Client: The target is a bacterial carrier domain-containing protein, and the site mixes oily side chains with acids and amides. How does a binder cover the former while giving the latter polar partners?

The target sequence: MNKQHVIDDLYLIMKDDMQLPHMDQFHANARLNQDLYLDSVQFLQLLLNLELKKGYNIPDDALSGEAFVSVDSLAEFLLSLQQEAV

The starting minibinder, 75 residues: QSKSYRLRKLPLPYEDDDGVVEVTNLFLVVDGKIYEVEKAKGDILDPSITPVSDDVVDVYFIDKNGKEHTVRVRV

Computed backbone of the complex, before any changes:
């Protein structure tokens, strides 16, 4: 698993499972709130879908504000969590 | 038959009229359904849940000033 794999999973979940609008604005540097219009409920839904459908490990208390800035920052954060689960 | 209960604390930077404001959302998740319990500037401490009945859950937390809170959520 690498960062691009995580970015691809984010796209698929957001587009196919959550059917979010504005997915034509999705790219690595897109800001989750300002560009993709995720609110906190949708962001939590994204994390839950990643756990359930893609098997991500996201501990309930591991989240930080840095993760919620952009697609790239979220992908880097998620990738770091998968590597620590060993 | 028991329900699945999770608490999730999301320290999210939100951009508002004056710039980026850090807030913490405390969510209760019951069988995949999301309930917003609290949204506060700064941190929310020691959150915990107590199921009261089939459709009522108490959520405990401590605010940034050290004051204890219990919020009753109908689920």
């Amino acid at each position: 698993m690498n960062k691009q794999h995580v970015i691809d999973d984010l796209y698929l979940i957001m587009k196919d499972d959550m059917q979010l609008p504005h997915m034509d604005q999705f790219h690595a540097n897109a800001r989750l709130n300002q560009d993709l219009y995720l609110d906190s409920v949708q962001f939590l839904q994204l994390l839950l879908n990643l756990e359930l459908k893609k098997g991500y490990n996201i501990p309930d208390d591991a989240l930080s504000g840095e993760a919620f800035v952009s697609v790239d920052s979220l992908a880097e954060f998620l990738l770091s969590l998968q590597q620590e689960a060993v | 038959q028991s329900k699945s209960y999770r608490l999730r604390k999301l320290p999210l930077p939100y951009e508002d009229d004056d710039g980026v404001v850090e807030v913490t959302n405390l969510f209760l998740v019951v069988d995949g359904k999301i309930y917003e319990v609290e949204k506060a500037k700064g941190d929310i401490l020691d959150p915990s849940i107590t199921p009261v009945s089939d459709d009522v859950v108490d959520v405990y937390f401590i605010d940034k000033n050290g004051k204890e809170h219990t919020v009753r959520v109908r689920v």

Consultant: We can compare each candidate with the parent sequence, meaning the best binder so far. All structures and effects on binding here are computed predictions, not laboratory measurements.

Client: Do the binder mutations arginine 6 to aspartate and phenylalanine 27 to valine improve binding?

Consultant: No, predicted binding declines sharply, with no reliable pose. In the parent sequence, Arg6 forms salt bridges with target Glu51 and Asp60, and Phe27 covers target Ser40, Val41 and Leu44. Charge repulsion and lost bulk could both contribute.

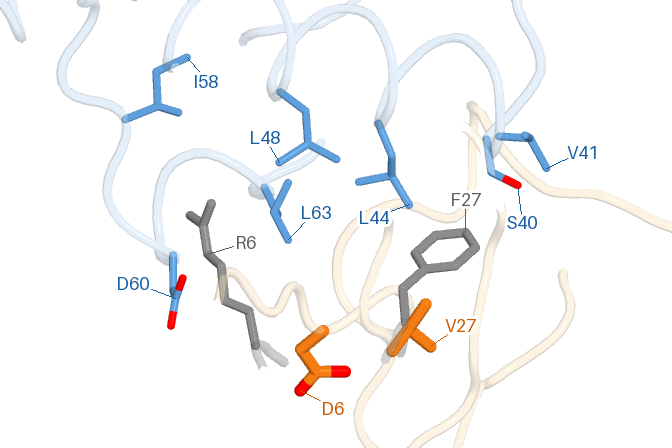
Arginine 6 to aspartate and phenylalanine 27 to valine near target Asp60 and Leu44, with old side chains gray, new ones orange and target residues blue. Here and below, any dashes link polar atoms that lie close in one sampled model; some don't hold up in repeat predictions, and the text doesn't count them.

Client: Tell me if tyrosine 14 to phenylalanine with isoleucine 34 to phenylalanine compromises binding.

Consultant: Yes, predicted binding is compromised, and the placement becomes uncertain. Binder Tyr14 has no steady partner, whereas Ile34 rests against target Leu44, Gln45 and Leu48, where a ring may fit poorly.

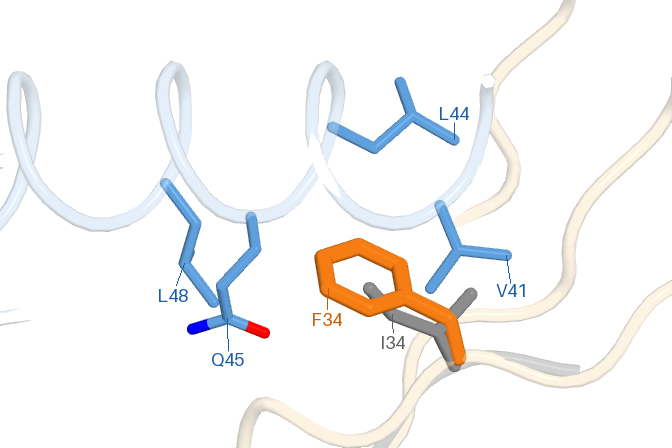
Isoleucine 34 to phenylalanine beside target Leu44, Gln45 and Leu48.

Client: If the parent sequence acquires leucine 10 to lysine, which way does binding move?

Consultant: Steeply downward, the prediction says, with no dependable pose. Binder Leu10 touches target Leu44 and Leu63, so lysine probably brings a charge onto oily surface.

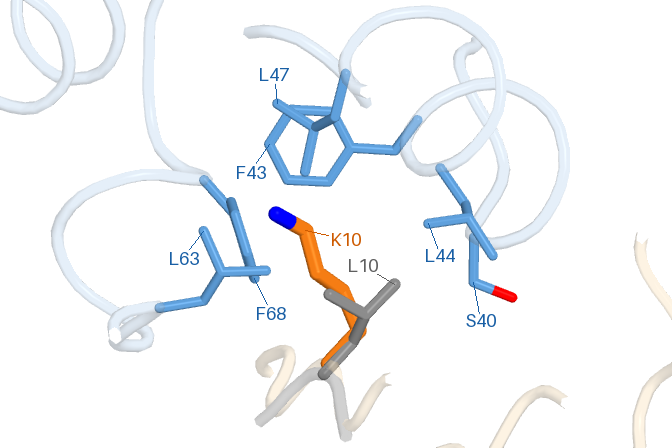
Leucine 10 to lysine, overlaid on the parent sequence's pose, near target Leu44 and Leu63.

Client: Is the binder worse after arginine 6 to leucine and leucine 12 to lysine?

Consultant: Yes, it is predicted to bind worse, and its position is unclear. Leucine cannot make Arg6's salt bridges, and lysine seems a poor replacement for Leu12 against target Ser40 and Phe68.

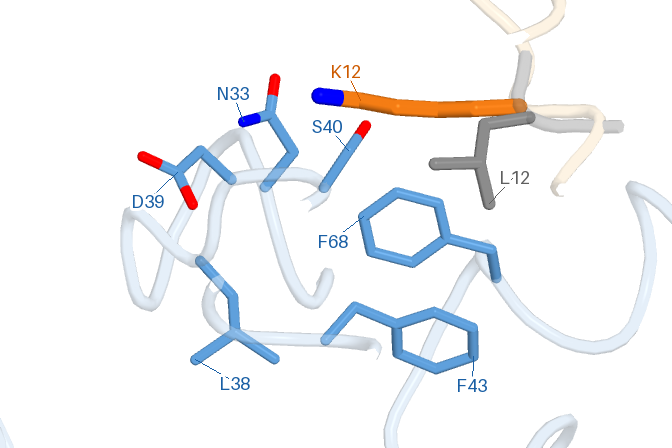
Leucine 12 to lysine near target Ser40 and Phe68.

Client: Do tyrosine 14 to lysine and glutamate 15 to histidine leave binding intact?

Consultant: Yes, predicted binding is essentially untouched. Neither residue at binder position 14 engages steadily. His15 leans on target Gln34, which Glu15 only grazes, without evident benefit.

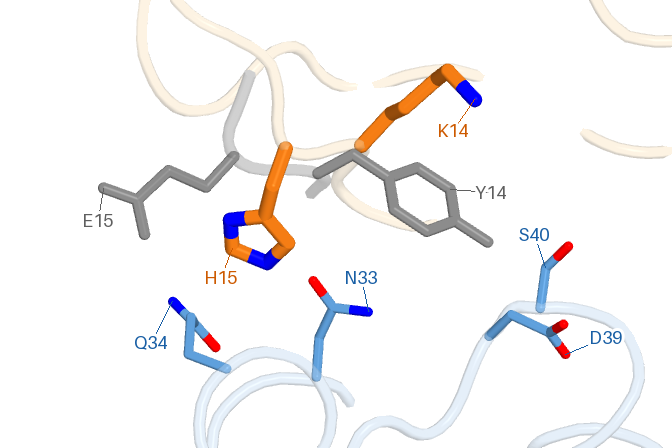
Tyrosine 14 to lysine and glutamate 15 to histidine near target Gln34 and Asp39.

Client: Does glutamate 15 to methionine improve binding?

Consultant: No, modelled binding is on a par. Methionine loses the faint touch on target Gln34, while binder Arg8 and Pro11 give up contacts with target Pro59 and Leu63, apparently at little cost.

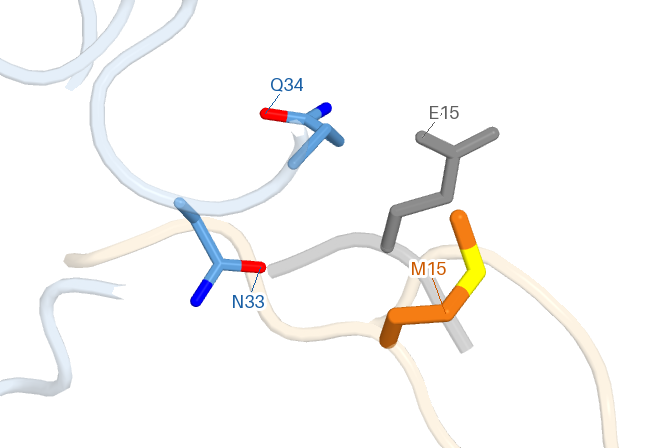
Glutamate 15 to methionine near target Asn33 and Gln34.

Client: Tell me if leucine 10 to valine with leucine 12 to phenylalanine compromises binding.

Consultant: It doesn't; predicted binding strengthens greatly, and this becomes the parent sequence. Phe12 keeps leucine's target partners, Ser40 and Phe68, and adds Leu32, Asn33, Leu38, Asp39 and Phe43. Val10 trades target Leu44 and Leu63 for Phe43, and binder Pro11, Pro13 and Tyr14 gain contacts too. The ring plausibly fills a hollow, though neither mutation is tested alone.

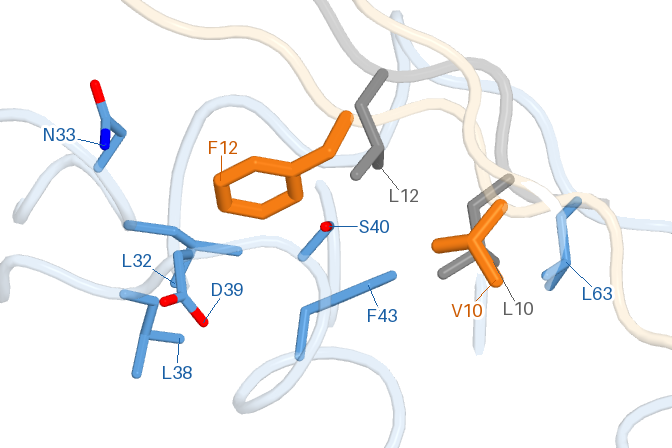
Leucine 10 to valine and leucine 12 to phenylalanine near target Leu32, Leu38 and Phe43.

Client: With leucine 7 to isoleucine and glutamate 15 to aspartate, which way does binding move?

Consultant: Far downward, by prediction. Either residue at position 7 merely brushes target Asp60. Glu15 in this parent sequence touches target Gln34 and has a backbone hydrogen bond to Asn33; the shorter Asp15 keeps neither. Binder positions 12 to 14 also shed contacts, suggesting that the whole stretch shifts.

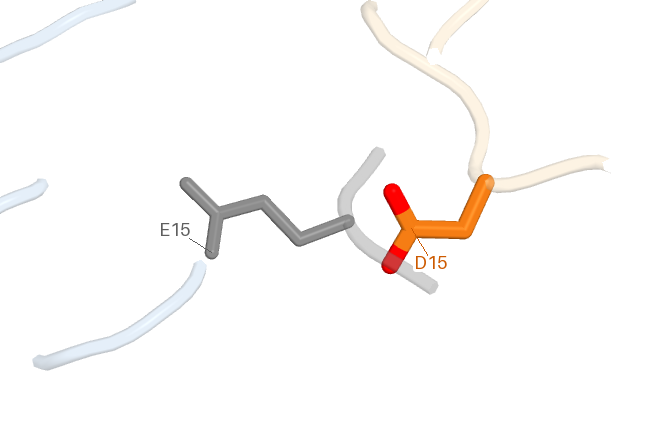
Glutamate 15 to aspartate, with the earlier binder overlaid on the new pose.

Client: Is the binder worse after arginine 8 to methionine?

Consultant: No, it is predicted to bind better, and the mutation carries forward. Met8 gives up a salt bridge with target Asp60 but still lies against that residue and Leu44. Binder Arg6 gains a hydrogen bond to the backbone of target Ile58, and binder Lys9 pairs backbones with Asp60. A flexible, uncharged chain may let the strand settle more closely.

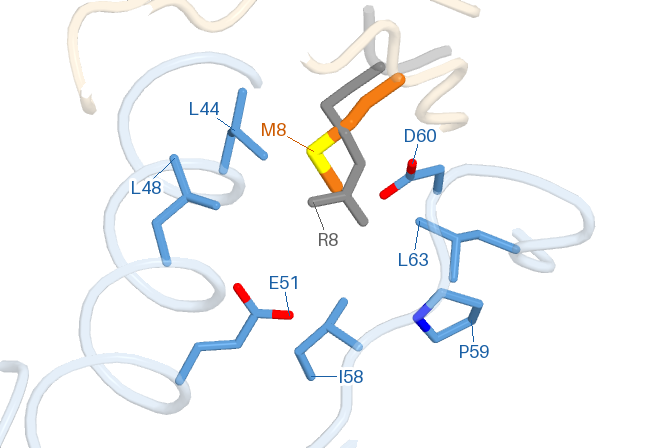
Arginine 8 to methionine near target Leu44 and Asp60.

Client: Does arginine 6 to valine leave binding intact?

Consultant: No, it severely impairs predicted binding. The salt bridges to target Glu51 and Asp60 vanish, along with the bond to Ile58 and binder Lys9's backbone pairing. This single mutation suggests that Arg6 anchors its end of the strand.

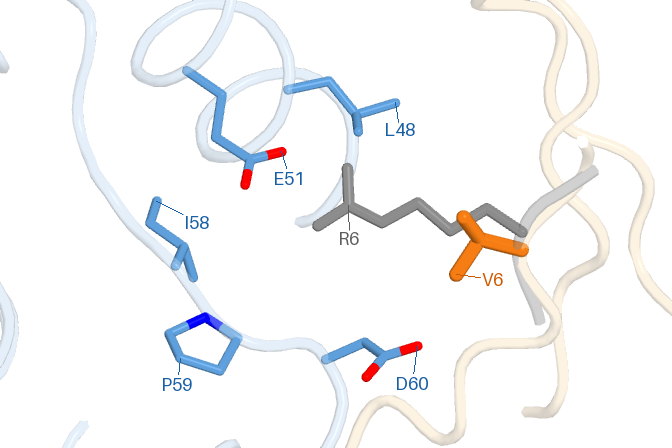
Arginine 6 to valine near target Glu51, Ile58 and Asp60.

Client: Do arginine 6 to methionine, methionine 8 to tyrosine and valine 10 to arginine improve binding?

Consultant: No, computed binding falls heavily, and no convincing pose emerges. The candidate removes Arg6's charge, enlarges the residue against target Leu44 and Asp60, and puts a charge where Val10 meets target Phe43. Any of these could hurt.

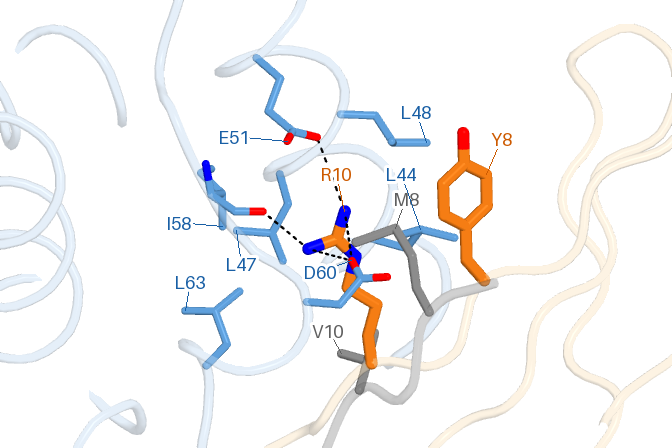
Methionine 8 to tyrosine and valine 10 to arginine near target Leu44, Asp60 and Leu63.

Client: Tell me if arginine 6 to threonine compromises binding.

Consultant: Yes, predicted binding is compromised. Thr6 holds none of arginine's partners, and binder Lys9 again loses its bond to target Asp60. Polarity without length or charge seems insufficient.

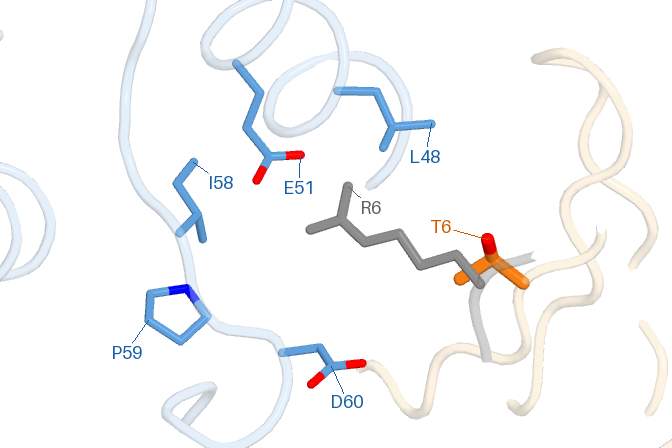
Arginine 6 to threonine near target Glu51 and Asp60.

Client: Given leucine 7 to asparagine and phenylalanine 12 to asparagine, where does binding go?

Consultant: A long way down in the prediction, with the pose unresolved. Binder Leu7 hardly meets the target, so I suspect the loss of Phe12's broad packing, though the two are not separated.

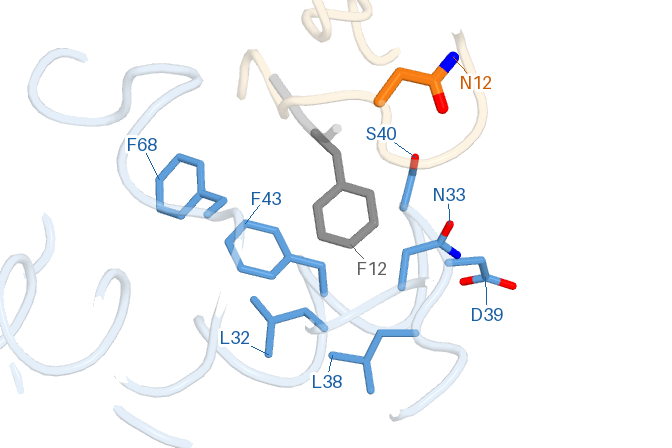
Phenylalanine 12 to asparagine near target Leu32, Leu38 and Phe43.

Client: Is the binder worse after arginine 6 to asparagine, leucine 7 to arginine and phenylalanine 27 to valine?

Consultant: Yes, it is expected to bind much worse, and it finds no secure placement. An arginine at peripheral position 7 apparently cannot make up for removing both Arg6's salt bridges and Phe27's ring.

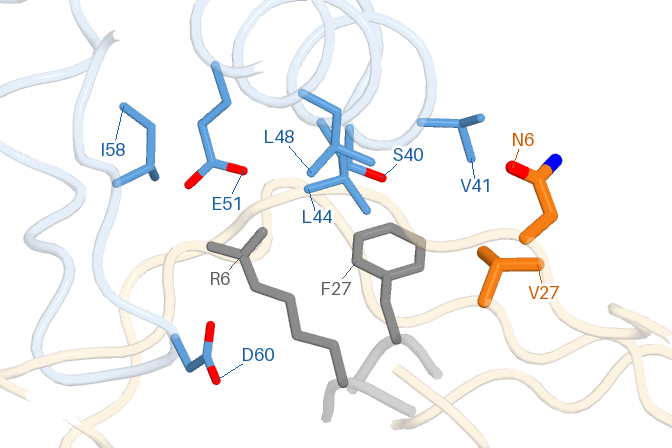
Arginine 6 to asparagine and phenylalanine 27 to valine, overlaid on the parent sequence's pose, near target Glu51 and Val41.

Client: Do tyrosine 14 to phenylalanine, glutamate 15 to histidine and phenylalanine 27 to isoleucine leave binding intact?

Consultant: No, they badly impair modelled binding. Binder Tyr14 by now hydrogen bonds to target Ser40, and Phe14, lacking the hydroxyl, disengages. His15 touches target Asn33 and Gln34 without the earlier backbone bond, and Ile27 retains only target Leu44. The cost may be shared.

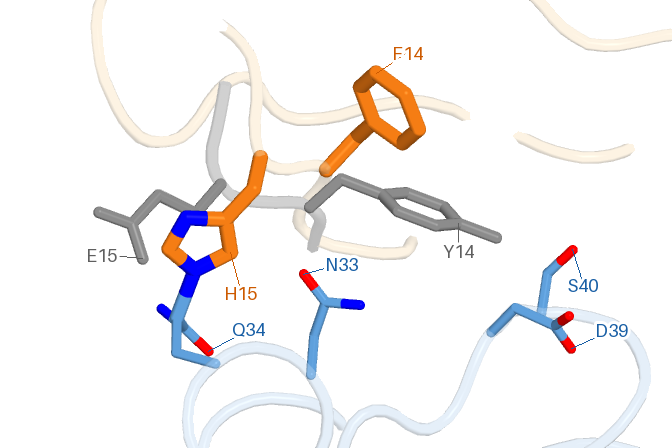
Tyrosine 14 to phenylalanine and glutamate 15 to histidine near target Asn33, Gln34 and Ser40.

Client: Do glutamate 15 to glutamine, aspartate 46 to glutamate and isoleucine 49 to histidine improve binding?

Consultant: Yes, predicted binding improves, and all three join the parent sequence. Gln15 keeps glutamate's contacts and adds a hydrogen bond to target Gln34, perhaps because an amide can both donate and accept. Binder positions 46 and 49 have no steady target partners before or after, so contacts cannot explain any part they play.

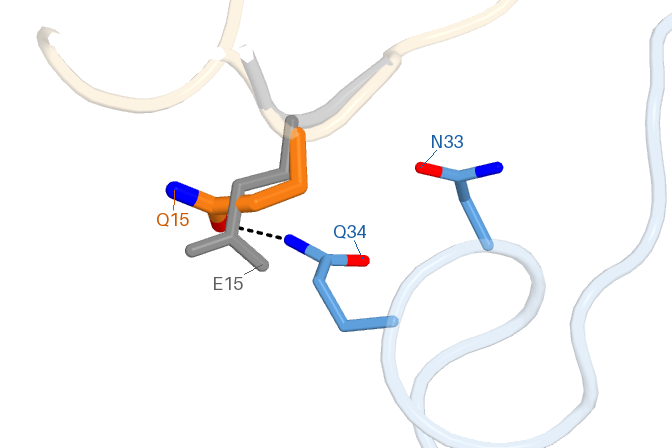
Glutamate 15 to glutamine near target Asn33 and Gln34.

Client: Tell me if arginine 6 to leucine with phenylalanine 12 to isoleucine compromises binding.

Consultant: Yes, predicted binding suffers greatly, leaving no trustworthy pose. Leucine cannot pair with the target's acids, and isoleucine probably cannot match the ring's reach from target Leu32 to Phe68.

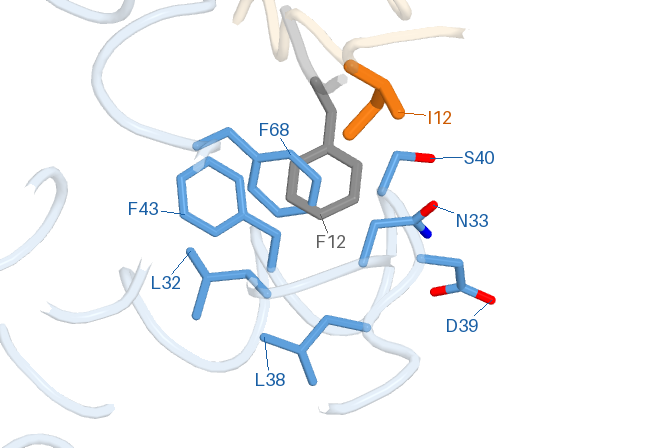
Phenylalanine 12 to isoleucine near target Leu32, Phe43 and Phe68.

Client: Suppose we add valine 10 to phenylalanine, phenylalanine 12 to aspartate and tyrosine 14 to asparagine. Which way does binding move?

Consultant: Sharply downward, as computed. Phe10 touches more of the target than valine does, and Asn14 swaps hydrogen bonding with target Ser40 for Asn33. But Asp12 only skims Ser40, and binder Pro11 and Pro13 lose contacts. A ring at position 10 seemingly cannot offset those losses.

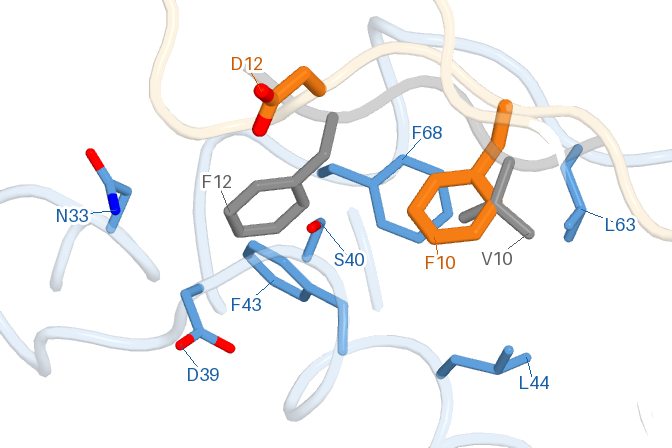
Valine 10 to phenylalanine and phenylalanine 12 to aspartate near target Ser40, Phe43 and Phe68.

Client: Is the binder worse after leucine 7 to asparagine, asparagine 25 to serine and phenylalanine 27 to leucine?

Consultant: Yes, it is predicted to bind far worse, with no settled arrangement. Leu7 has little contact to lose, but serine may be too short for Asn25's hydrogen bond to target Ser40, and leucine may cover less than Phe27.

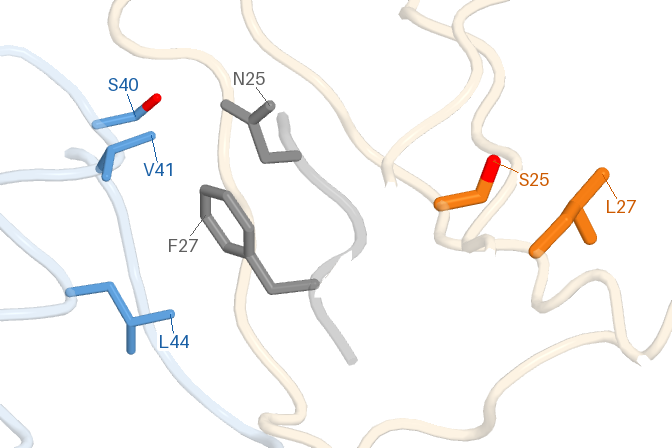
Asparagine 25 to serine and phenylalanine 27 to leucine, overlaid on the parent sequence's pose, near target Ser40, Val41 and Leu44.

Client: Which candidate is best overall?

Consultant: The one carrying Met8, Val10, Phe12, Gln15, Glu46 and His49. It is predicted to bind far better than the start, with a confidently modelled interface.

Its sequence: QSKSYRLMKVPFPYQDDDGVVEVTNLFLVVDGKIYEVEKAKGDILEPSHTPVSDDVVDVYFIDKNGKEHTVRVRV

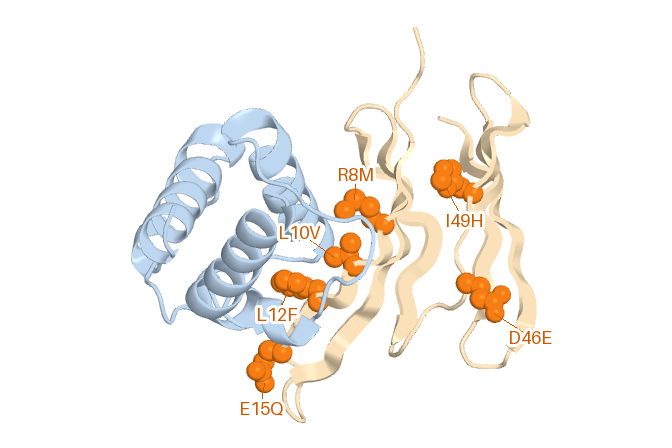
The final complex, with the target pale blue, the binder pale orange and side chains that differ from the start as orange spheres.

Client: So what does this target want from a binder?

Consultant: The predictions favor a first strand with a nonpolar middle and polar ends. At one end, binder Arg6 offers a long, positive side chain to target Glu51 and Asp60. In the middle, Met8 lies on target Leu44, while compact Val10 and aromatic Phe12 share target Phe43, and Pro11 and Pro13 meet target Phe68. At the other end, Tyr14's hydroxyl and Gln15's amide suit target Ser40 and Gln34. From neighboring strands, Asn25 hydrogen bonds to target Ser40, and nonpolar Phe27 and Ile34 cover the target helix around Leu44.

The predictions disfavor replacing Arg6 or placing a positive charge at position 10. On the less direct evidence of combined mutations, they also discourage charged or smaller residues at 12, aspartate at 15, losing the ring at 27 and adding one at 34.